User: The surface of interest is a patch on a MoaD family protein from Eubacteriales, where helices, strand residues and loops bring acidic side chains close to greasy ones. A nanobody covers it. I want to know what makes such a binder better or worse here. These are the two chains, each numbered sequentially along the sequence shown.
Target: MRNSRSWVCKMPRGGWLGMMGLNEGKDSMVTISVVFQGNYRLLTGQGRVEIQLPQGSSVNDLIAYLADRYGGDLRDQLIDPGTGKVWSLMALAVNGKILNSVEKFSLILKTGDEVLFLPPALGG
Starting nanobody: QVQLVESGGGLVQPGRSLRLSCAASGYSISNHGMAWYRQAPGKQRELVASINVLGGTYYADSVKGRFTISRDNGKNTVYLQMNSLKPEDTAVYYCNVFAMSYWGQGTQVTVSS

Predicted complex (target, then binder):
Amino acid sequence: MRNSRSWVCKMPRGGWLGMMGLNEGKDSMVTISVVFQGNYRLLTGQGRVEIQLPQGSSVNDLIAYLADRYGGDLRDQLIDPGTGKVWSLMALAVNGKILNSVEKFSLILKTGDEVLFLPPALGG
Amino acid sequence: QVQLVESGGGLVQPGRSLRLSCAASGYSISNHGMAWYRQAPGKQRELVASINVLGGTYYADSVKGRFTISRDNGKNTVYLQMNSLKPEDTAVYYCNVFAMSYWGQGTQVTVSS
Repeated sequence: MRNSRSWVCKMPRGGWLGMMGLNEGKDSMVTISVVFQGNYRLLTGQGRVEIQLPQGSSVNDLIAYLADRYGGDLRDQLIDPGTGKVWSLMALAVNGKILNSVEKFSLILKTGDEVLFLPPALGG
Repeated sequence: QVQLVESGGGLVQPGRSLRLSCAASGYSISNHGMAWYRQAPGKQRELVASINVLGGTYYADSVKGRFTISRDNGKNTVYLQMNSLKPEDTAVYYCNVFAMSYWGQGTQVTVSS
């Protein structure tokens, strides 16, 4: 029953709905504005991007999406490869409010939310 | 490496039940939304059910009241309880983590008299 080698498909670039082929209402998606500052901007090549995620997506889900989309060095900055979890000292802002504890990353995102990825500050 | 392994499919008669399991390894599901999808031959893959990190659930209209998604974070596993199965439920069923780009082989469910 178990087969680890053949179960993986590439994510389509059309986002979550495009990947699933859904035609059910627009309320099944949320649109998030992501802002990359400092090193994050360099790693992604972008200052701002609009991201579509399934309704009910959290900050953790957004981070997983970004790690998968950009891969490489961005993934390493976001995800601890040993645990598969966001680095424990990760900080970001949602609508100008800093989330400085990863326990707060269960926050559910809504259309129009802005998530700012902050470079670490000295003493941070 | 992340692996998601679907199981529990089979051939069943209409009106019967199946319970699908999706076991994750190399990845903790506790901080992420999870979903079940299905794809019938010649059709696009469609969302069947999802469960967000806070336990909120969504069901496609075609399965509402018959299917129940659940998760056991301690076992790193998500489930789909499928009751009152109909021939229209025949498909390959896949699980996935929200926003991940990888899909497994899925598990075949065939509902036929």
How does the binder sit on that patch?

Advisor: All three binding loops take part. In CDR1, Asn31 and His32 rest against the target's Asn60, His32 also hydrogen-bonds to the target's Asp61, and the backbone of Gly33 bonds to Asp61 too. In CDR2, Asn52 lies against the target's Gly56 and Ile108, Val53 against Ser106, and Leu54 against Ile108, while Tyr58 hydrogen-bonds to Glu24. In CDR3, Phe98 covers the target's Pro54, Ser57 and Asp61, Ala99 meets Tyr65, and Ser101 bonds to Asp68 through both backbone and side chain. No one has measured any of this binding: the structures and the outcomes alike are computed.

User: Start with CDR3. What if the large aromatic there is removed, Phe98Gly?

Advisor: This variant is predicted to bind more weakly, so the starting design remains the incumbent. Phe98 lies over the target's Pro54, Ser57 and Asp61; glycine has no side chain to cover them, which probably accounts for the loss. The placement of the new residue is uncertain.

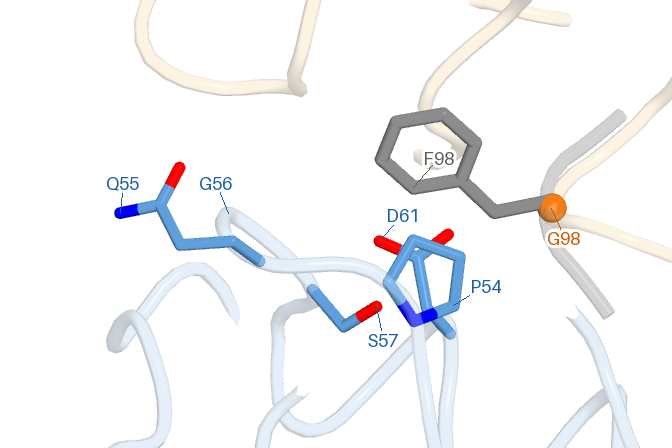
Phe98Gly, with the old side chain in gray, the new residue in orange and the target's Pro54, Gln55, Gly56, Ser57 and Asp61 in blue. The close-ups each come from a single predicted structure, whose polar contacts are dashed; the description keeps to bonds found in a majority of the models.

User: And Phe98Gly together with two CDR1 replacements, Asn31Thr and His32Lys?

Advisor: The predicted effect is negative, and the incumbent stands. Asn31 and His32 both touch the target's Asn60, and His32 bonds to Asp61. None of the three new residues has a reliably predicted position. Losing the aromatic at 98 may again contribute, but the shares of the two CDR1 changes can't be separated.

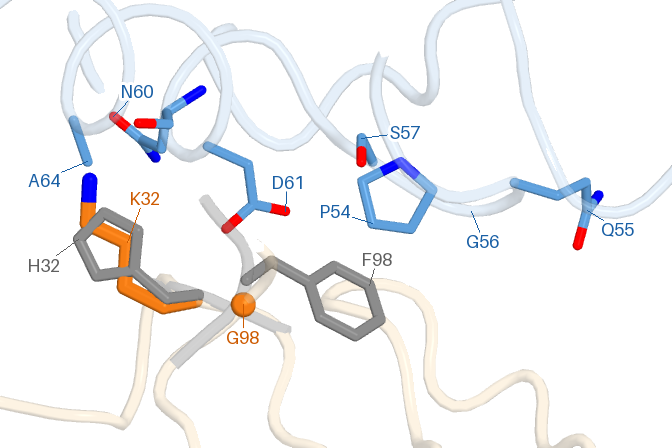
Phe98Gly and His32Lys, drawn with the target's Pro54, Gln55, Gly56, Ser57, Asn60, Asp61 and Ala64.

User: Now one replacement in each loop: Tyr27Met in CDR1, Leu54Phe in CDR2 and Ser101Arg in CDR3?

Advisor: Together they are computed to be unfavorable, and the incumbent is unchanged. Tyr27 only grazes the target's Ala64, but Leu54 sits against Ile108 and Ser101 holds Asp68 twice. Arginine's positive charge might look suited to Asp68, yet no dependable contact is predicted for it, nor for the other two. The contacts don't show which replacement does the harm.

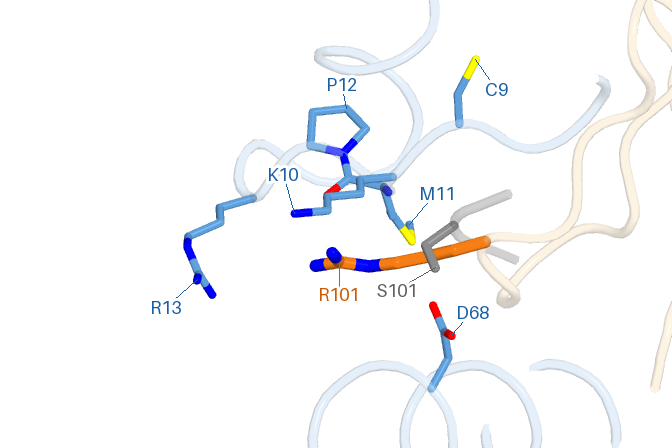
Ser101Arg, drawn with the target's Cys9, Lys10, Met11, Pro12, Arg13 and Asp68.

User: What about Tyr27Asn and Ser30Asp in CDR1 with Tyr102Pro in CDR3?

Advisor: This is expected to be a weaker binder than the incumbent, which is kept. The original residues make only glancing contacts, Tyr27 with the target's Ala64, Ser30 with Lys85 and Tyr102 with Asp68. The new side chains aren't placed with confidence, and such slight contacts don't explain the drop.

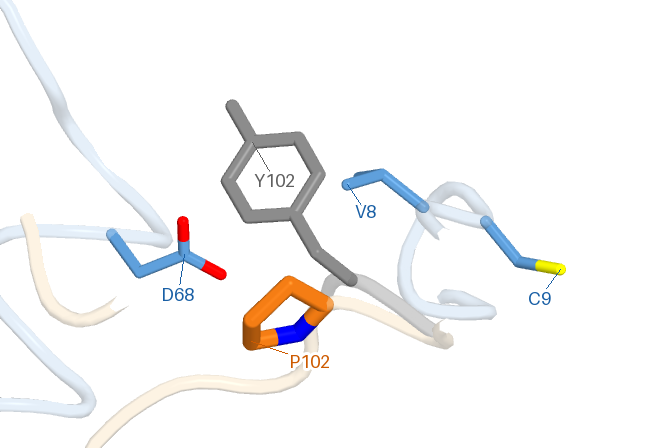
Tyr102Pro, drawn with the target's Val8, Cys9 and Asp68.

User: Back to position 101, with a single replacement: Ser101Asp?

Advisor: The predicted effect is negative, so the starting design is still the incumbent. Ser101 bonds to the target's Asp68 through its backbone and its side chain. Aspartate would put a second negative charge beside Asp68, and repulsion is the likely reason, though the new contact itself isn't clearly resolved.

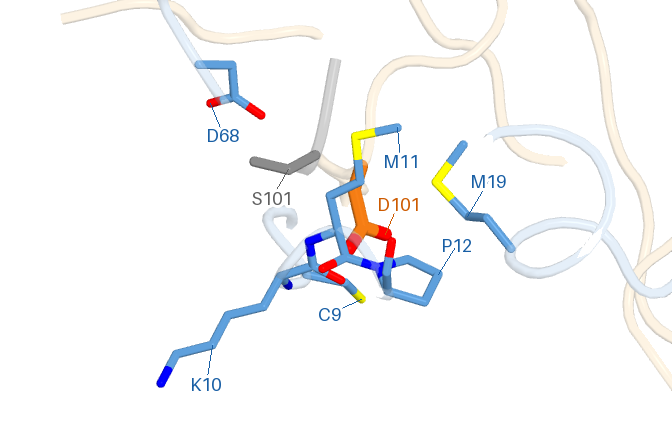
Ser101Asp, drawn with the target's Cys9, Lys10, Met11, Pro12, Met19 and Asp68.

User: And the neighboring residue alone, Tyr102Thr?

Advisor: This variant is predicted to bind more tightly, and it becomes the incumbent, so Thr102 is carried forward. The contacts don't say why: Tyr102 merely brushes the target's Asp68, and Thr102 has no lasting contact at all. The predicted pose shifts as a whole, so the benefit may be indirect.

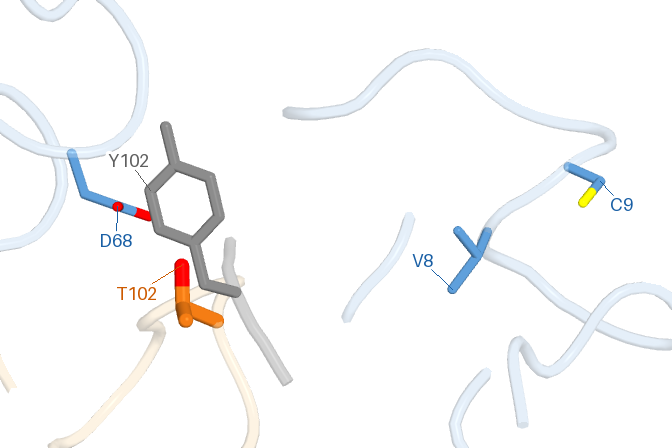
Tyr102Thr, drawn with the target's Val8, Cys9 and Asp68.

User: With Thr102 in place, how do Gly33Arg in CDR1, Tyr58His in CDR2 and Ser101Lys in CDR3 do together?

Advisor: They are computed to be strongly unfavorable, and the incumbent stays. Gly33 supplies a backbone hydrogen bond to the target's Asp61, Tyr58 now lies lightly on Ser28, and Ser101 holds Asp68. Two added positive charges near acidic residues bring no trustworthy contact in the model. Which of the three matters most is unknown.

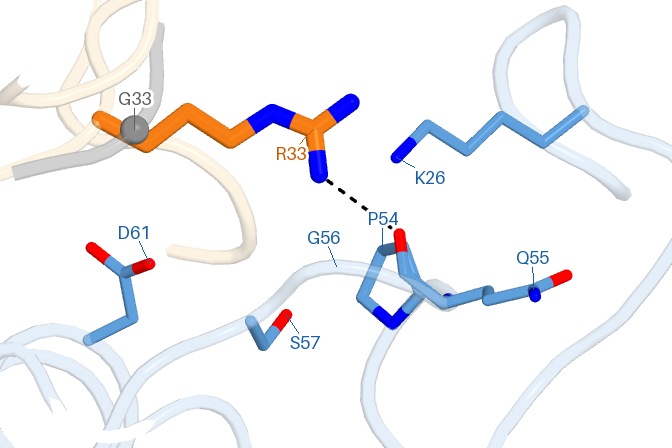
Gly33Arg, drawn with the target's Lys26, Pro54, Gln55, Gly56, Ser57 and Asp61.

User: Then Phe98Gly and Ser101Asp, both in CDR3, on that same incumbent?

Advisor: Much weaker binding is predicted, so nothing is carried forward. Phe98 covers the target's Pro54, Gly56, Ser57 and Asp61, while Ser101 bonds to Asp68. The pair removes an aromatic surface and adds a negative charge beside an aspartate, a plausible double cost. Neither new residue is placed with confidence.

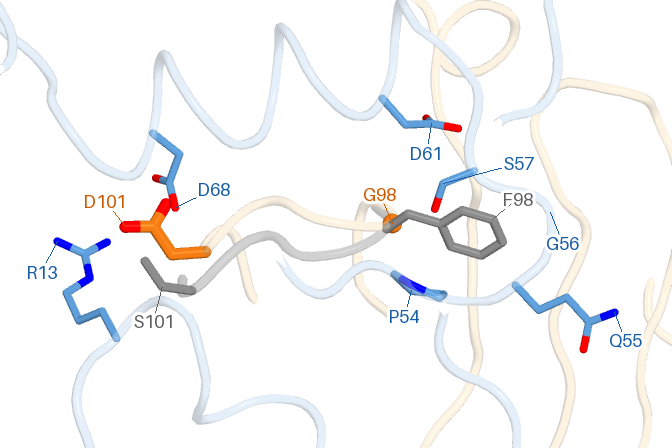
Phe98Gly and Ser101Asp, drawn with the target's Arg13, Pro54, Gln55, Gly56, Ser57, Asp61 and Asp68.

User: What if Phe98Gly is combined with Gly33Leu in CDR1 and Val53Leu in CDR2?

Advisor: This variant is expected to be a much stronger binder, and all three replacements join Thr102 in the incumbent. Leu33 now lies against the target's Pro54 and Gly56 and keeps the backbone bond to Asp61. Leu53 stays on Ser106, as valine did, and the Asn52 side chain gains a hydrogen bond to the backbone of Gly56. Ala99 loses its contact with Tyr65 as the pose shifts. Leu33 probably takes over part of the greasy surface that Phe98 covered, but the three changes aren't tested apart.

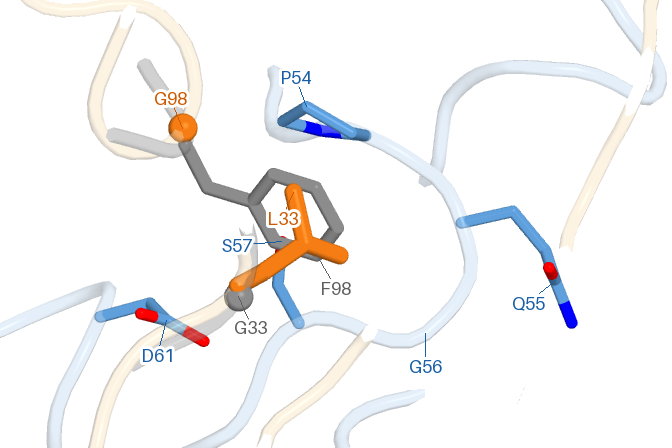
Phe98Gly and Gly33Leu, drawn with the target's Pro54, Gln55, Gly56, Ser57 and Asp61.

User: On this new incumbent, what do Asn31Val in CDR1 and Ser101Asp in CDR3 do?

Advisor: The predicted effect is negative, and the incumbent is kept. Val31 settles against the target's Asn60, where Asn31 made only light contact, and Ala99 gains Pro54. Asp101 keeps its backbone bond to Asp68 but loses the side-chain one. Like charges at that spot are a reasonable explanation, though the pair was changed together.

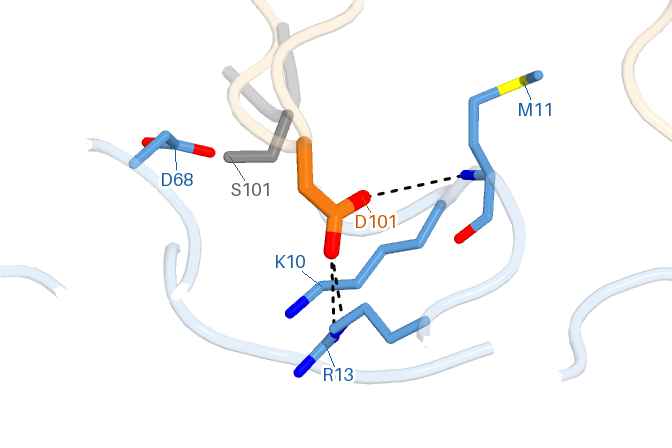
Ser101Asp, drawn with the target's Lys10, Met11, Arg13 and Asp68.

User: Could the aromatic return, as Gly98Phe, with Leu33His and Asn52Tyr?

Advisor: That is predicted to bind far more weakly, so the incumbent remains. Leu33 is in contact with the target's Pro54 and Gly56, and the Asn52 side chain bonds to the backbone of Gly56; Gly98 only skims Pro54. No secure contacts are predicted for the three bulky rings. Crowding is possible, but the contacts can't confirm it.

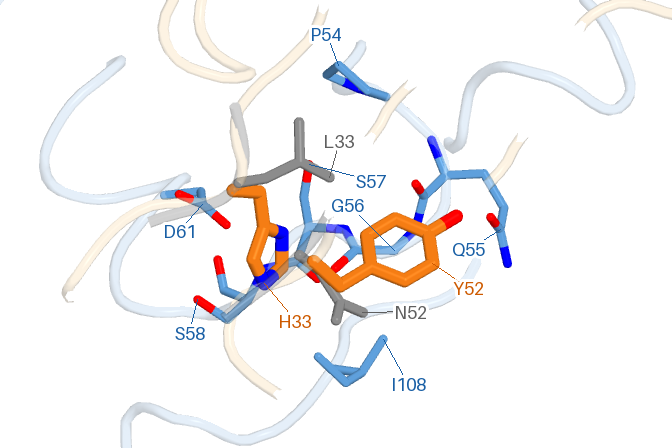
Leu33His and Asn52Tyr, drawn with the target's Pro54, Gln55, Gly56, Ser57, Ser58, Asp61 and Ile108.

User: How about Tyr27Asp in CDR1 with Leu53Ile and Leu54Gly in CDR2?

Advisor: The combination is computed to be highly unfavorable, and the incumbent doesn't change. Binder Leu53 rests on the target's Ser106 and Leu54 on Ile108, while Tyr27 adds little. Glycine at 54 gives up a greasy side chain facing a greasy residue, a likely part of the cost, but the new positions are unclear and the blame can't be divided.

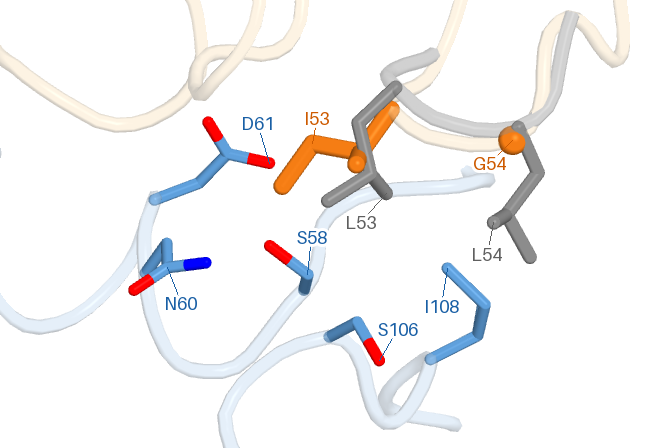
Leu53Ile and Leu54Gly, drawn with the target's Ser58, Asn60, Asp61, Ser106 and Ile108.

User: And charged residues at two of the central positions, Leu33Glu and Asn52Arg?

Advisor: A much weaker binder is expected, and the incumbent is retained. Leu33 touches the target's Pro54 and Gly56, with its backbone bonded to Asp61; Asn52 bonds to the backbone of Gly56. Glutamate swaps a greasy side chain for a negative one near Asp61, which probably hurts. Arginine's share is unknown, and neither residue is confidently placed.

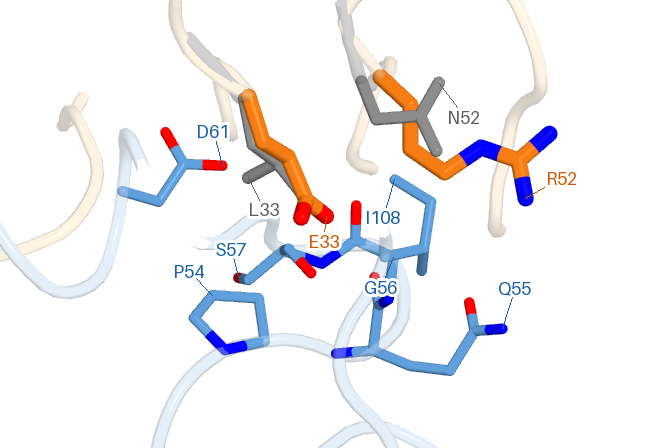
Leu33Glu and Asn52Arg, drawn with the target's Pro54, Gln55, Gly56, Ser57, Asp61 and Ile108.

User: What happens with a single CDR2 replacement, Tyr58Glu?

Advisor: The predicted effect is strongly negative, so Tyr58 stays in the incumbent. Tyr58 lies against the target's Ser28, whereas Glu58 turns up against Gln55. The pose moves, and the bond from the Asn52 side chain to the backbone of Gly56 disappears. Loss of the aromatic ring is the likeliest cause, and here no other replacement confuses the picture.

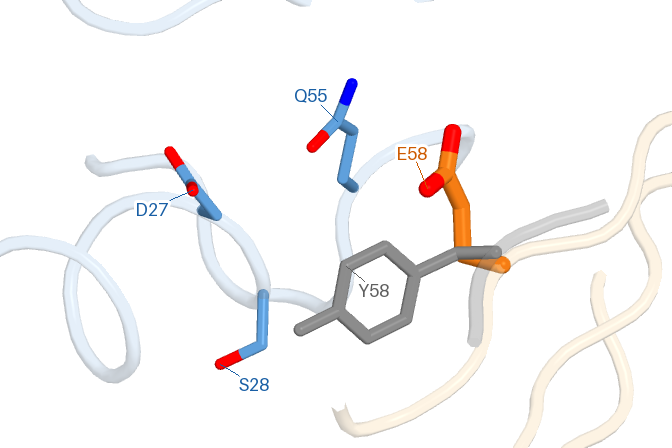
Tyr58Glu, drawn with the target's Asp27, Ser28 and Gln55.

User: And Tyr58Ser with Asn52Ser, plus Ser101Glu in CDR3?

Advisor: Binding is predicted to be far weaker, and the incumbent holds. The residues replaced are Asn52, bonded to the backbone of the target's Gly56, Tyr58, resting on Ser28, and Ser101, bonded to Asp68. Losing the ring at 58 and adding a negative charge near Asp68 could both contribute. The new contacts are too uncertain to separate them.

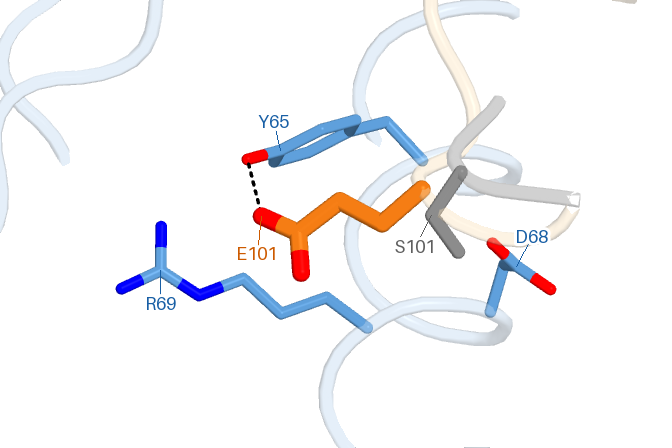
Ser101Glu, drawn with the target's Tyr65, Asp68 and Arg69.

User: Now three replacements along CDR3: Gly98Ser, Ala99Lys and Ser101Leu?

Advisor: These are computed to be favorable together, and all three enter the incumbent. Ser98 hydrogen-bonds to the target's Asp61, where Gly98 only skimmed Pro54. The Lys99 side chain bonds to the backbone of Gln52 and lies along Leu53, Pro54 and Tyr65. Leu101 keeps the backbone bond to Asp68 but drops the side-chain one, and His32 loses its bond to Asp61. The fuller contact at 98 and 99 probably outweighs those losses, though no single replacement can be credited.

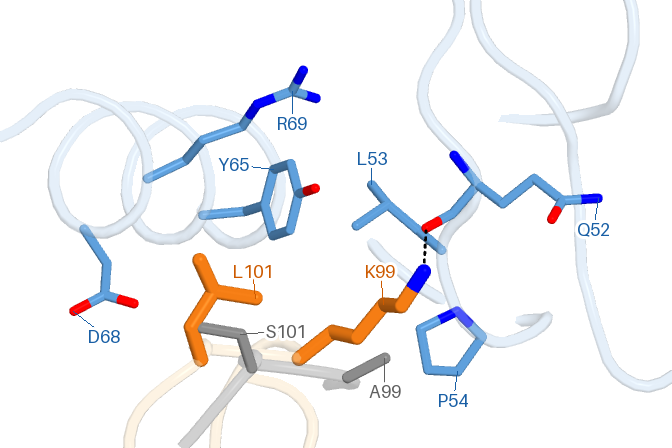
Ala99Lys and Ser101Leu, drawn with the target's Gln52, Leu53, Pro54, Tyr65, Asp68 and Arg69.

User: What about a very small change in CDR2, Ser50Ala?

Advisor: This variant is predicted to bind much more weakly, so Ser50 is kept. All it removes is a hydroxyl group, and Ser50 has only a faint contact with the target's Gln55. The contacts don't account for so large an effect.

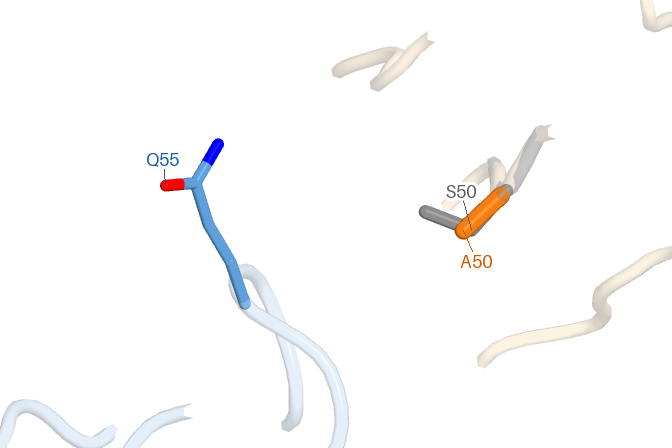
Ser50Ala, drawn with the target's Gln55.

User: And Tyr58Arg in CDR2 with Ser98Glu and Lys99Asp in CDR3?

Advisor: The set is expected to make a far weaker binder, and the incumbent is untouched. Tyr58 rests on the target's Ser28, Ser98 bonds to Asp61, and Lys99 reaches the Gln52 backbone and the surface around Tyr65. Glutamate at 98 would set negative against negative at Asp61, a likely penalty, but the replacements aren't separated and their positions are unsure.

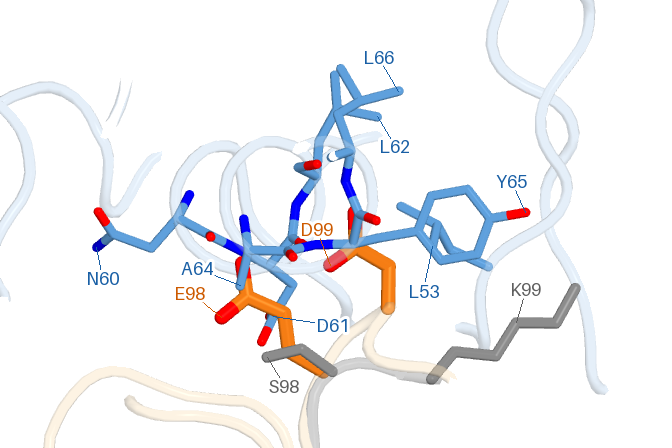
Lys99Asp and Ser98Glu, drawn with the target's Leu53, Asn60, Asp61, Leu62, Ala64, Tyr65 and Leu66.

User: Suppose histidine goes in at two places, Leu53His in CDR2 and Lys99His in CDR3?

Advisor: The pair is predicted to bind more tightly, and both replacements are carried forward. The His53 side chain bonds to the backbone of the target's Ser106 and also touches Ile108. His99 gives up the bond to the Gln52 backbone but lies against Met29, Leu53, Pro54 and Tyr65. Leu101 now reaches Tyr65, and the Thr102 backbone bonds to Asp68. On the debit side, Asn52 loses its packing against Gly56, and the binder's own Asp61 comes near the target's Glu24, like charge to like. Rings that can be both polar and flat may suit these mixed surfaces, but the two histidines aren't tested apart.

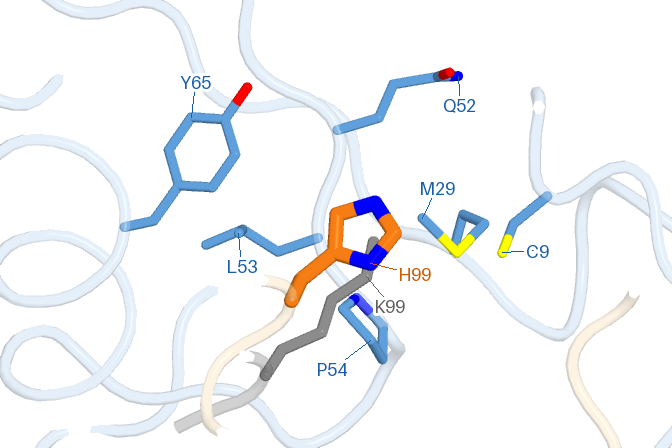
Lys99His, drawn with the target's Cys9, Met29, Gln52, Leu53, Pro54 and Tyr65.

User: Which design comes out best overall, and what does it change?

Advisor: The best is this last incumbent, predicted to bind far more tightly than the starting design. It carries Gly33Leu, Val53His, Phe98Ser, Ala99His, Ser101Leu and Tyr102Thr.
Final nanobody: QVQLVESGGGLVQPGRSLRLSCAASGYSISNHLMAWYRQAPGKQRELVASINHLGGTYYADSVKGRFTISRDNGKNTVYLQMNSLKPEDTAVYYCNVSHMLTWGQGTQVTVSS

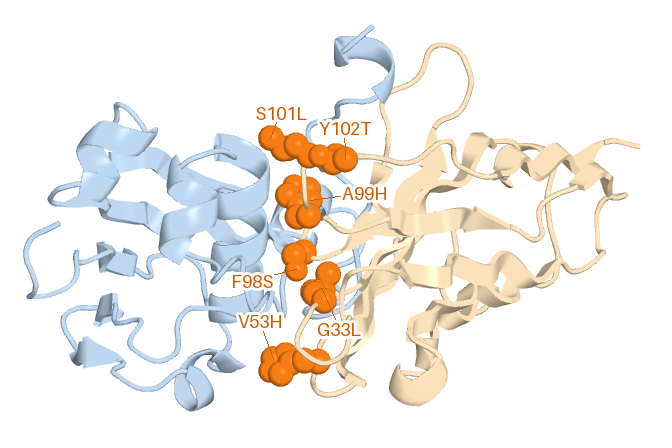
The whole final complex, with the target in pale blue, the binder in pale orange and the side chains that differ from the start as orange spheres.

User: So what does this target want from a binder?

Advisor: The predictions favor a greasy side chain at 33, where leucine meets the target's Pro54 and Gly56; arginine, histidine and glutamate there all appear in losing combinations. At 52, asparagine bonds to the Gly56 backbone, and no substitute does well, though each was tried in company. At 53, histidine is favored beside Ser106 and Ile108, and leucine at 54 suits Ile108. Tyr58 is best kept: glutamate alone is strongly unfavorable, and histidine, serine and arginine fare badly in combinations.

In CDR3, the best design has serine at 98, bonded to Asp61, and histidine at 99, against Met29, Leu53, Pro54 and Tyr65. Glycine at 98 is unfavorable alone in the starting design but acceptable once Leu33 and Leu53 are present, so that position depends on its neighbors. Leucine at 101 keeps the backbone bond to Asp68, and threonine at 102 is favorable by itself.

Above all, the predictions advise against extra negative charge facing the target's Asp61 and Asp68. Aspartate at 101 is the clearest case, unfavorable even alone. Positive charge is no easy remedy, since arginine and lysine at 101 also sit in losing combinations. Ser50 should stay as well, for reasons the contacts leave open.